Side-chain changes in a minibinder against a YlbF family regulator

The target is a YlbF family regulator from a Verrucomicrobiota bacterium, possibly a single domain of it.

Target sequence: MQSSIEESAIQKKTLELCESIVSHPDFQKLRGHVESFLQNSEARDQYNALVEQSQMLEHRQQTGGIITQEEVKSFEAQRESVLKDPAVSSFLTAQQEIQTIQQFIGSYVTKTFELGRTPSEDDFSGGSCGSGCGCH

Starting binder, 76 residues: MSARERLRAYGMIRMLAAVGRIAKQGLSAEEKERRAREVAVRMRRDFLASGEYSEEDINEVVAEMFKLMLRLLQYQ

Predicted structure:
């Protein structure tokens, strides 16, 4: 068997897939949002302040203290303000969309190993029902 | 503030605090996912033990917090 030739073809197709991902305009836009957030000190400072507040509240709860309703409302107001910041919201949305792309690709690869054949769209429909389910 | 709103607020507090701790540890992506999963399991257990929230709401909030935790840790 020519396993090294098959591995070479797999490598070639994998790189072509990666090139398709990188060259897709939507992917580059999503990466731009991530990089813009990482370089935005004001947005990062707002996010870090929210993290510090959360750590203080968690620590108080772990040491037997009480988080008052006013403190919960204050945290929620700060969270809402931070998450409405366009740089923060764009970053979080971009991360979610990137994860969706990764999950789509990963599901096809995983299904291939499970089935021992190339998956079709039908192999993913109604995933919880399986092939023996009446919802064909 | 409704019970579901409080549940989400507490979930967010726990999630962000955990992100802050995990991000400081210089962990691999694999270890970050493991630590994030432990946080989610503990969060679910604590919320169930409180008796204040429905199991459906707890499962939804915990799943949301886990996904957000992983996204935030990817660049920290």
């Amino acid at each position: 068997m020519q396993s090294s030739i098959e591995e070479s073809a797999i490598q070639k197709k994998t790189l072509e897939l990666c090139e398709s991902i990188v060259s897709h305009p939507d992917f580059q836009k999503l990466r731009g949002h991530v990089e813009s957030f990482l370089q935005n000190s004001e947005a990062r400072d707002q996010y870090n302040a929210l993290v510090e507040q959360s750590q203080m509240l968690e620590h108080r709860q772990q040491t037997g203290g009480i988080i008052t309703q006013e403190e919960v409302k204050s945290f929620e107001a700060q969270r809402e303000s931070v998450l409405k910041d366009p740089a923060v919201s764009s970053f979080l949305t971009a991360q979610q969309e990137i994860q969706t792309i990764q999950q789509f690709i990963g599901s096809y690869v995983t299904k291939t190993f499970e089935l021992g054949r190339t998956p079709s769209e039908d192999d993913f429909s109604g995933g919880s029902c399986g092939s023996g389910c009446g919802c064909h | 503030m409704s019970a579901r709103e409080r549940l989400r607020a507490y979930g967010m507090i726990r999630m962000l605090a955990a992100v802050g701790r995990i991000a400081k540890q210089g962990l691999s992506a694999e270890e970050k996912e493991r630590r994030a999963r432990e946080v989610a399991v503990r969060m679910r257990r604590d919320f169930l033990a409180s008796g204040e929230y429905s199991e459906e709401d707890i499962n939804e909030v915990v799943a949301e917090m886990f996904k957000l935790m992983l996204r935030l840790l990817q660049y920290q």

All structures and binding outcomes here are computed predictions, not measurements.

Relative to the starting design, the first candidate, L68I+Q76N, is predicted to disfavor complex formation. Binder position 68, in helix 3, makes no steady target contact with either side chain. The binder's terminal Q76 hydrogen-bonds to the target's Y47, and asparagine, one carbon shorter, loses that bond. Shorter reach may explain the decline, though the two changes are not separated.

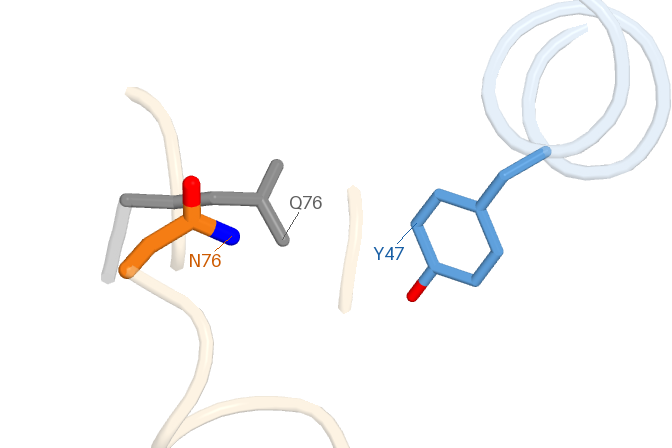
Q76N beside target Y47, with the old side chain in gray, the new one in orange and target residues in blue. In every panel, a dashed line is a polar contact in that particular model; the text follows the consensus of the predictions, so the two can differ.

The A9S+L16D form is predicted to perform far worse than the starting design, and no reliable bound arrangement emerges. Both positions lie in helix 1, where A9 rests against the target's E76 and L16 against its L50 and F75. Aspartate is the likelier culprit, since burying a charge among nonpolar side chains is costly.

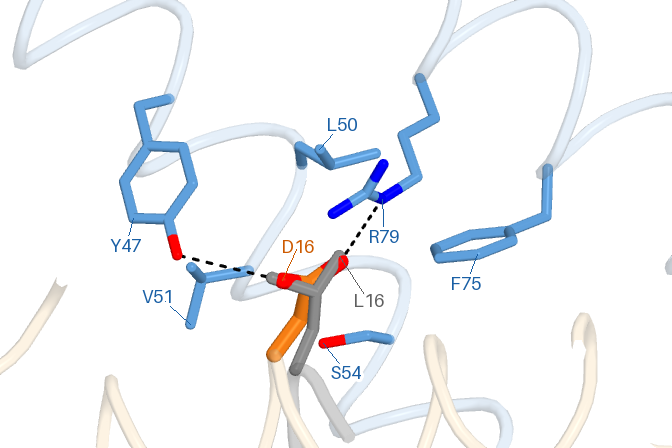
L16D with target Y47, L50, V51, S54, F75 and R79.

Next to the starting design, the I13K variant is expected to bind far worse, and it cannot be placed on the target with confidence. I13 of helix 1 nestles among the target's S54, L57, E58 and F75. Lysine could in principle pair with E58, but this single change suggests that nonpolar packing matters more here.

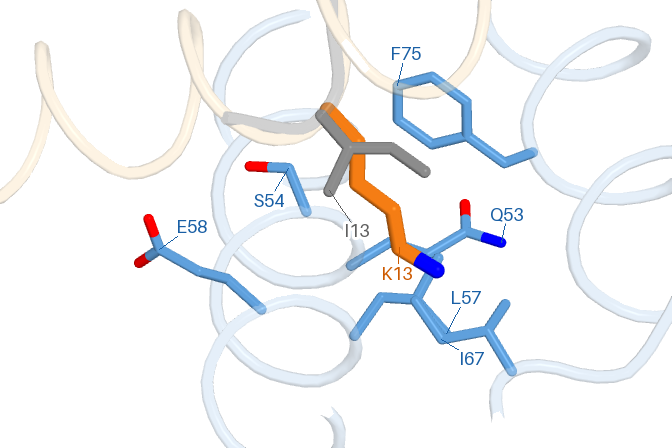
I13K laid onto the earlier design's pose, near target S54, L57, E58 and F75.

M12D+A17K seems to disfavor the modelled complex strongly, leaving the binder's position uncertain. M12 lies against the target's F75 and R79, while A17 sits close to its S54, Q55 and E58, with a backbone hydrogen bond to S54. Both new charges have an opposite charge nearby, but aspartate probably sacrifices nonpolar contact and lysine may not fit where alanine does.

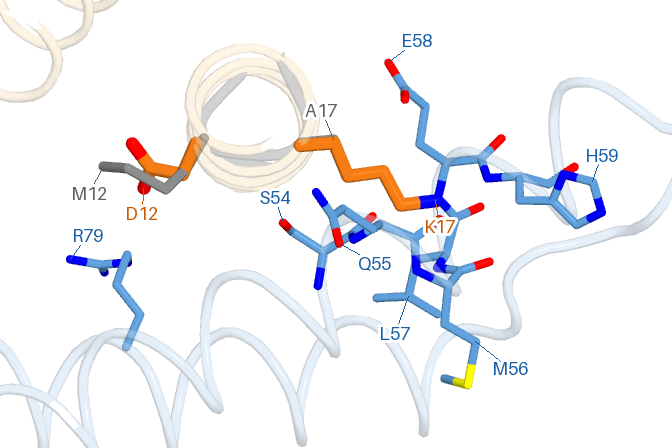
M12D+A17K laid onto the earlier design's pose, near target S54, Q55, E58 and R79.

The M12Y+I13Y form is predicted to perform on a par with the starting design, which is kept. Y12 retains the contacts with the target's F75 and R79. Y13 keeps all of isoleucine's partners, reaches the target's I67 and hydrogen-bonds to its Q61. Meanwhile, binder L16 loses touch with F75 and A17 loses its hydrogen bond. Both positions appear to accept rings, with gains and losses perhaps cancelling.

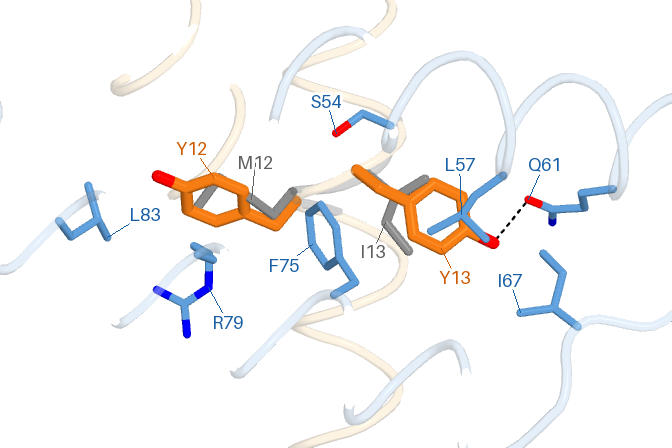
M12Y+I13Y with target S54, L57, Q61, I67, F75 and R79.

Next to the starting design, the Y10F+G20Q variant is expected to bind far worse, with no dependable docking. Y10 of helix 1 leans on the target's I67 and V72, contacts that phenylalanine could plausibly keep. G20, further along the helix, only grazes the target's V51 and Q55. Glutamine may crowd that gap, though loss of the tyrosine hydroxyl could also contribute.

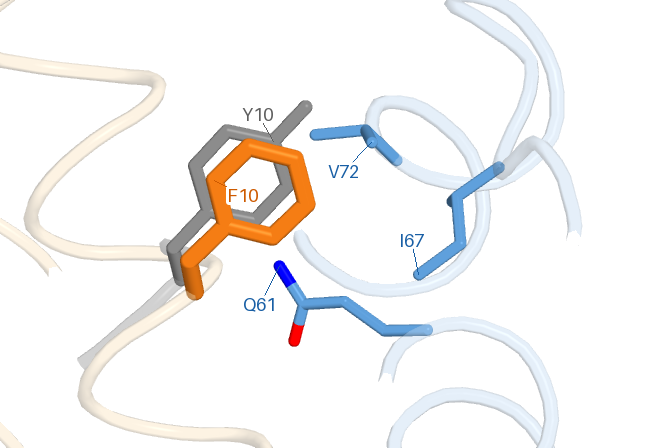
Y10F with target Q61, I67 and V72.

A9I+G20W is predicted to disfavor complex formation sharply, and the binder finds no well-defined seat. Isoleucine adds bulk where A9 meets the target's E76, and tryptophan puts the largest side chain where glycine has none. Either could push helix 1 away from the target.

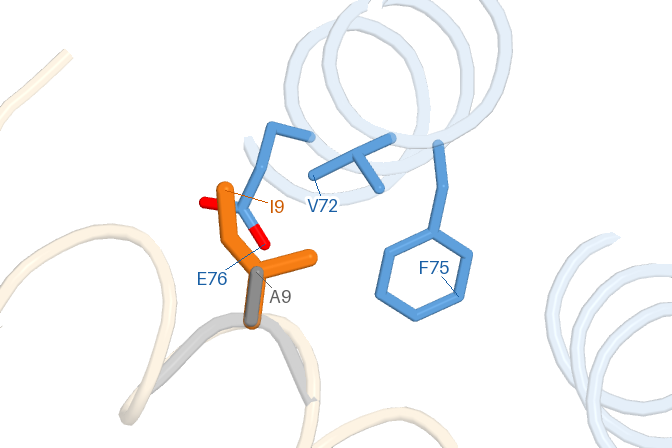
A9I laid onto the earlier design's pose, near target V72, F75 and E76.

The M1L+G20L form performs far worse than the starting design in the prediction, again without a trustworthy complex. Leucine is a mild substitute for the N-terminal M1, which touches the target's V72. Three sizeable replacements of G20, polar and nonpolar, have now accompanied a large decline. None comes alone, but together they suggest little room beside the target's V51 and Q55.

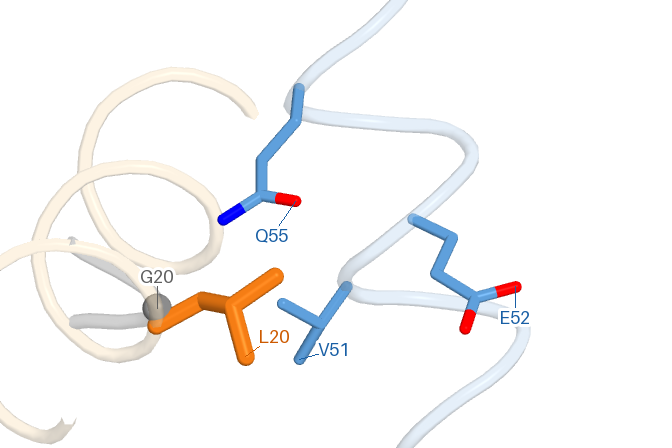
G20L laid onto the earlier design's pose, near target V51, E52 and Q55.

Compared with the starting design, the M12L+L16I variant is expected to bind far worse, and its placement is unresolved. Both old residues contact the target's F75, and both replacements remain hydrophobic, so shape is the probable issue. Leucine has less reach than methionine, and isoleucine branches closer to the backbone than leucine.

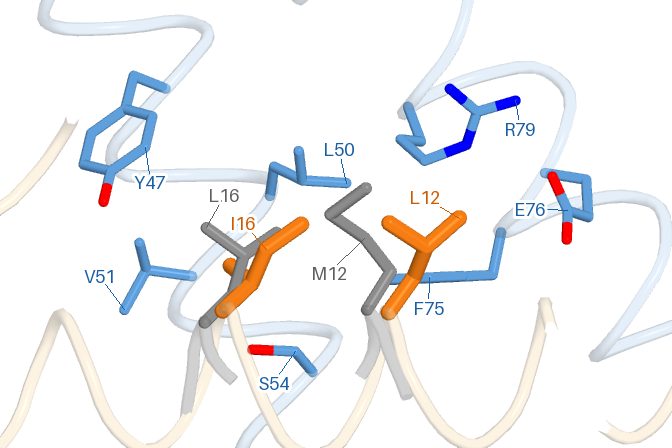
M12L+L16I with target L50, V51, S54, F75 and R79.

Relative to the starting design, A9V+M12F is predicted to favor complex formation, and it becomes the best design so far. V9 contacts the target's V72 where alanine met E76. F12 keeps F75 and R79 and extends to the target's L83. Binder L16 trades F75 for V51 and S54, and R71 gains a hydrogen bond to the backbone of target L92. Fuller nonpolar packing probably helps, though neither change can be credited alone.

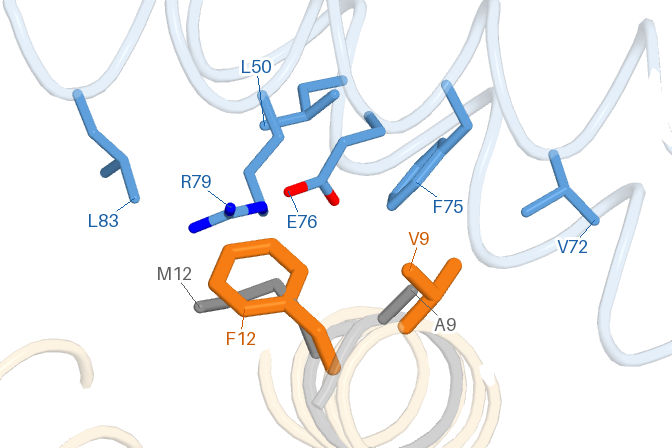
A9V+M12F with target L50, V72, F75, E76, R79 and L83.

The M1H+L16H form is predicted to perform far worse than the best design so far and yields no convincing bound structure. M1 loses the nonpolar side chain it presents to the target's V72. L16 now sits among the target's Y47, L50, V51 and S54, a largely hydrophobic patch that probably suits a rigid, polar ring poorly.

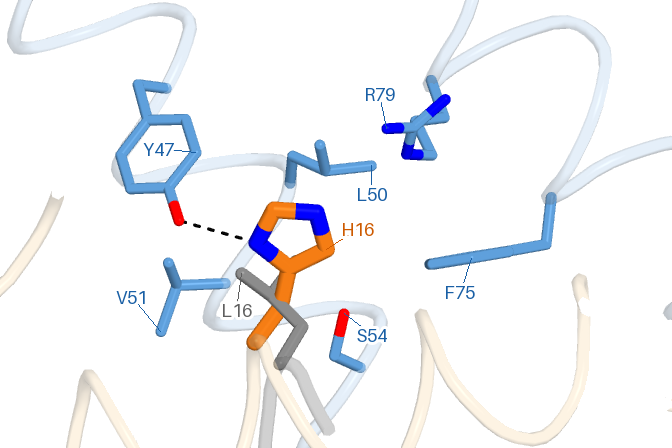
L16H with target Y47, L50, V51, S54, F75 and R79.

Next to the best design so far, the L16I+Q74H variant is expected to bind far worse. I16 still meets the target's L50, V51 and S54 but no longer reaches Y47, which also loses its hydrogen bond from binder Q76. In helix 3, H74 touches the target's Q95 just as glutamine does. With isoleucine at 16 appearing in a second large decline, this site seems to prefer leucine's shape.

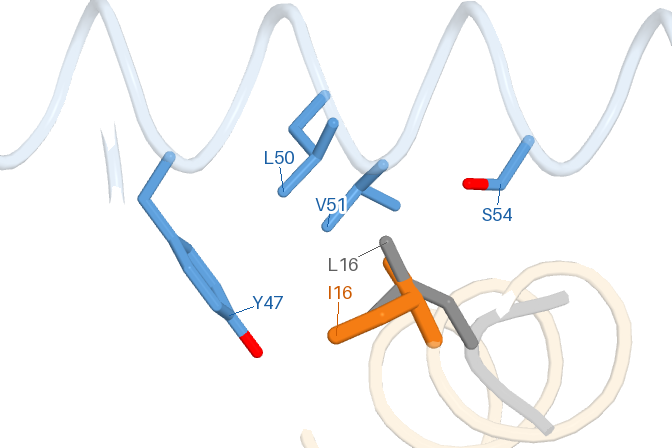
L16I with target Y47, L50, V51 and S54.

R71A seems to favor the modelled complex relative to the best design so far, and it is carried forward. R71 of helix 3 contacts the target's L92 and Q96 and hydrogen-bonds to the L92 backbone. Alanine gives up L92, keeps its own backbone bond to the target's Q95 and fits against Q95 and Q96. The gain belongs to this one change, perhaps because a small side chain lets the helix settle more comfortably.

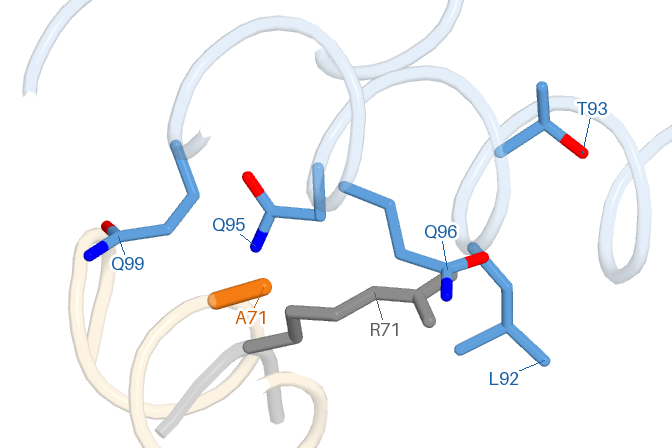
R71A with target L92, T93, Q95, Q96 and Q99.

The G20A+K67Q form is predicted to perform better than the best design so far and takes its place. A20 rests on the target's Q55, so the gap that seems to exclude larger groups admits a methyl, and alanine also suits a helix better than glycine. In helix 3, K67 has no steady partner, whereas Q67 hydrogen-bonds to the target's Q103. Binder Q74 also gains a bond to the Q95 backbone. Either change, or both, may be responsible.

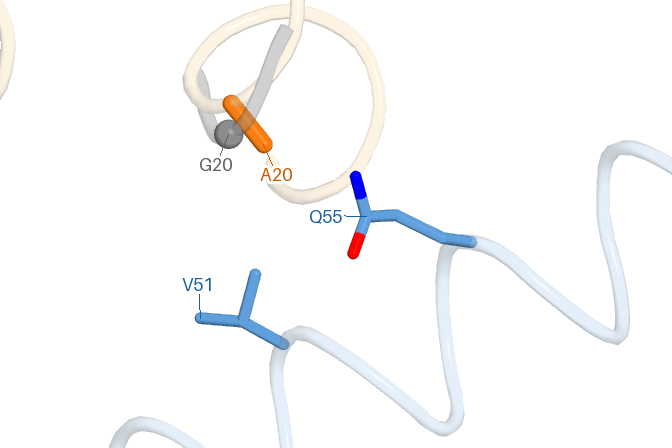
G20A with target V51 and Q55.

Against the best design so far, the V9N+Q74F variant is expected to bind far worse, with no clear mode of binding. Asparagine makes position 9 polar where valine lies against the target's V72 and E76. Q74 touches the target's I98 and hydrogen-bonds to its Q102 and Q95 backbone, bonds that a phenylalanine side chain cannot form. Both losses are plausible causes.

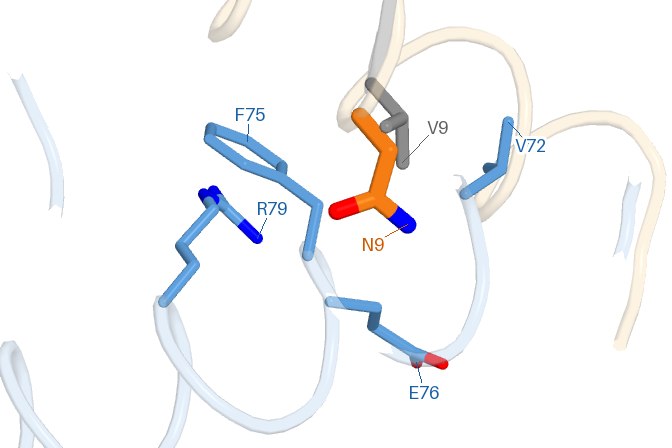
V9N with target V72, F75, E76 and R79.

Relative to the best design so far, V9M+L72F is predicted to disfavor complex formation markedly. M9 keeps the target's V72 and E76 and adds F75 and R79. In helix 3, L72 lies on the target's F91 and L92, while F72 exchanges F91 for Y47. Binder Q74 loses its bond to the Q95 backbone. Despite the added contacts, the extra bulk may disturb how the helices sit.

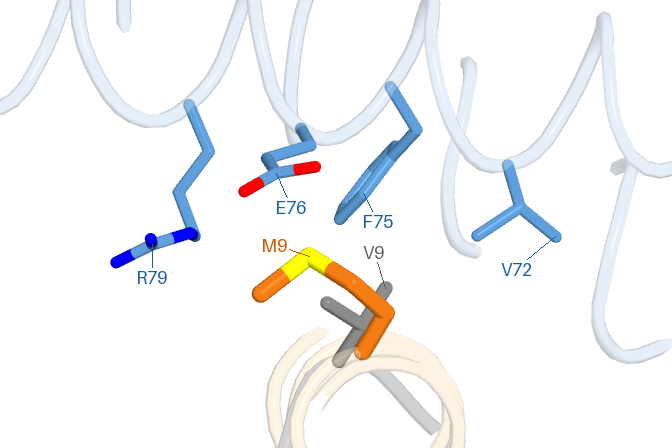
V9M with target V72, F75, E76 and R79.

The R21K+K24R form is predicted to perform on a par with the best design so far and is not adopted. In helix 1, R21 forms a salt bridge with the target's E58 that lysine does not maintain, while either residue at 24 merely brushes the target's Q55. The bridge seems dispensable, at least while the positive charge remains.

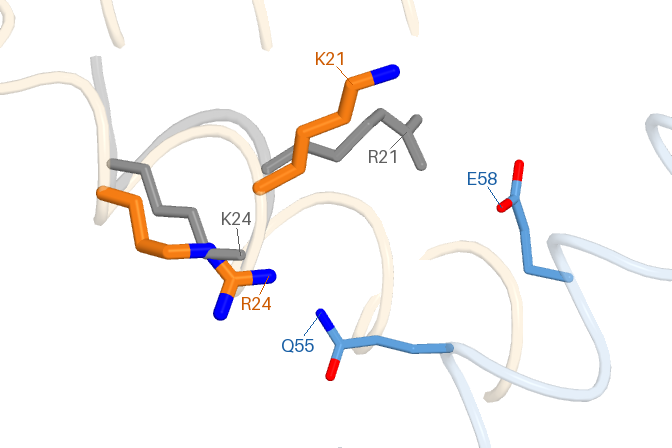
R21K+K24R with target Q55 and E58.

Next to the best design so far, the R21H+A71H variant is expected to bind far worse. H21 gives up the bridge to the target's E58, a loss that was tolerated with lysine. H71 still contacts the target's Q95, Q96 and Q99, but the backbone bond to Q95 disappears. Binder L68 and L70 lose Q96 and Q99 respectively, and Q74 loses its bond to the Q95 backbone. This suggests that the ring at 71 wedges helix 3 outward.

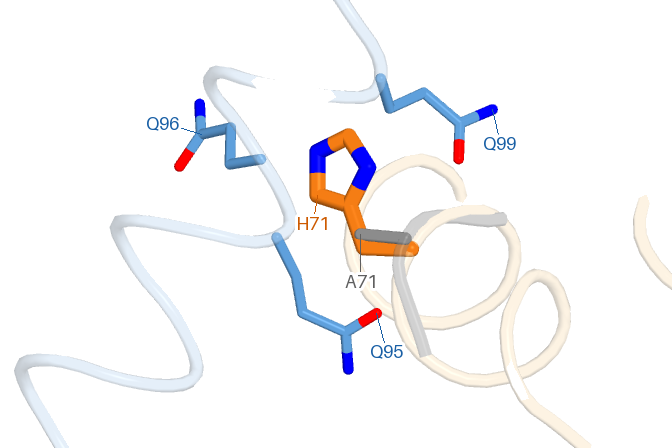
A71H with target Q95, Q96 and Q99.

S54D+L72F is predicted to disfavor complex formation strongly relative to the best design so far. The binder's own S54 is in a loop, with no steady target contact before or after. F72 keeps the target's F91 and L92 and adds Y47, to which binder Q76 hydrogen-bonds again. However, A71 loses the target's Q96, and Q74 loses both hydrogen bonds. Both F72 candidates weaken the bonding of Q74, which points to the ring displacing helix 3.

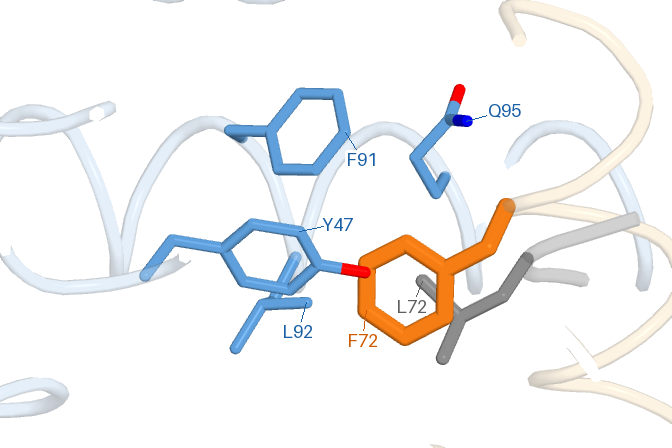
L72F with target Y47, F91, L92 and Q95.

The best design overall carries A9V+M12F+G20A+K67Q+R71A. It is predicted to bind far better than the starting design, and its interface is modelled with confidence.

Final sequence: MSARERLRVYGFIRMLAAVARIAKQGLSAEEKERRAREVAVRMRRDFLASGEYSEEDINEVVAEMFQLMLALLQYQ

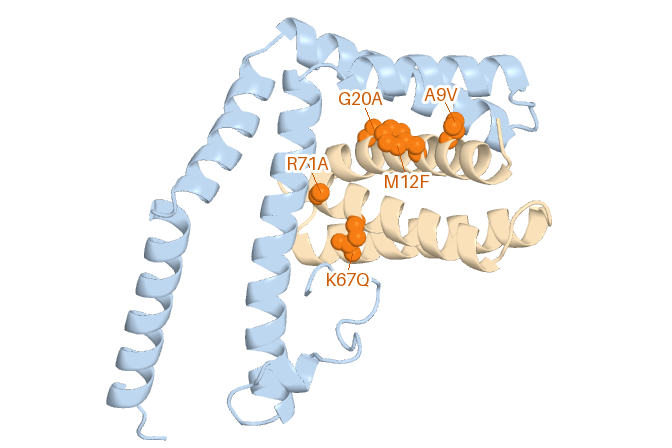
The final complex, with the target in pale blue, the binder in pale orange and side chains that differ from the start as orange spheres.

The predictions favor a binder whose first helix presents well-fitted nonpolar side chains. These are valine at 9 against the target's V72 and E76, an aromatic ring at 12 against F75 and R79, isoleucine or possibly tyrosine at 13 against L57 and F75, and leucine at 16 against Y47, L50, V51 and S54. Binder Y10 covers the target's I67 and V72, while alanines at 17 and 20 suit the close approach to its S54 and Q55. The salt bridge from binder R21 appears less important.

On helix 3, the predictions favor alanine at 71 against the target's Q95, Q96 and Q99, leucine at 72 on its F91 and L92, and glutamines at 67 and 74 that hydrogen-bond to its Q103, Q102 and Q95 backbone. They argue against charges at binder positions 12, 13, 16 and 17, isoleucine or histidine at 16, bulk at 20 and 71, and phenylalanine at 72. Most of these preferences are inferred from paired changes, and only I13K and R71A stand alone. Across the candidates, fit appears to matter more than simply adding contacts.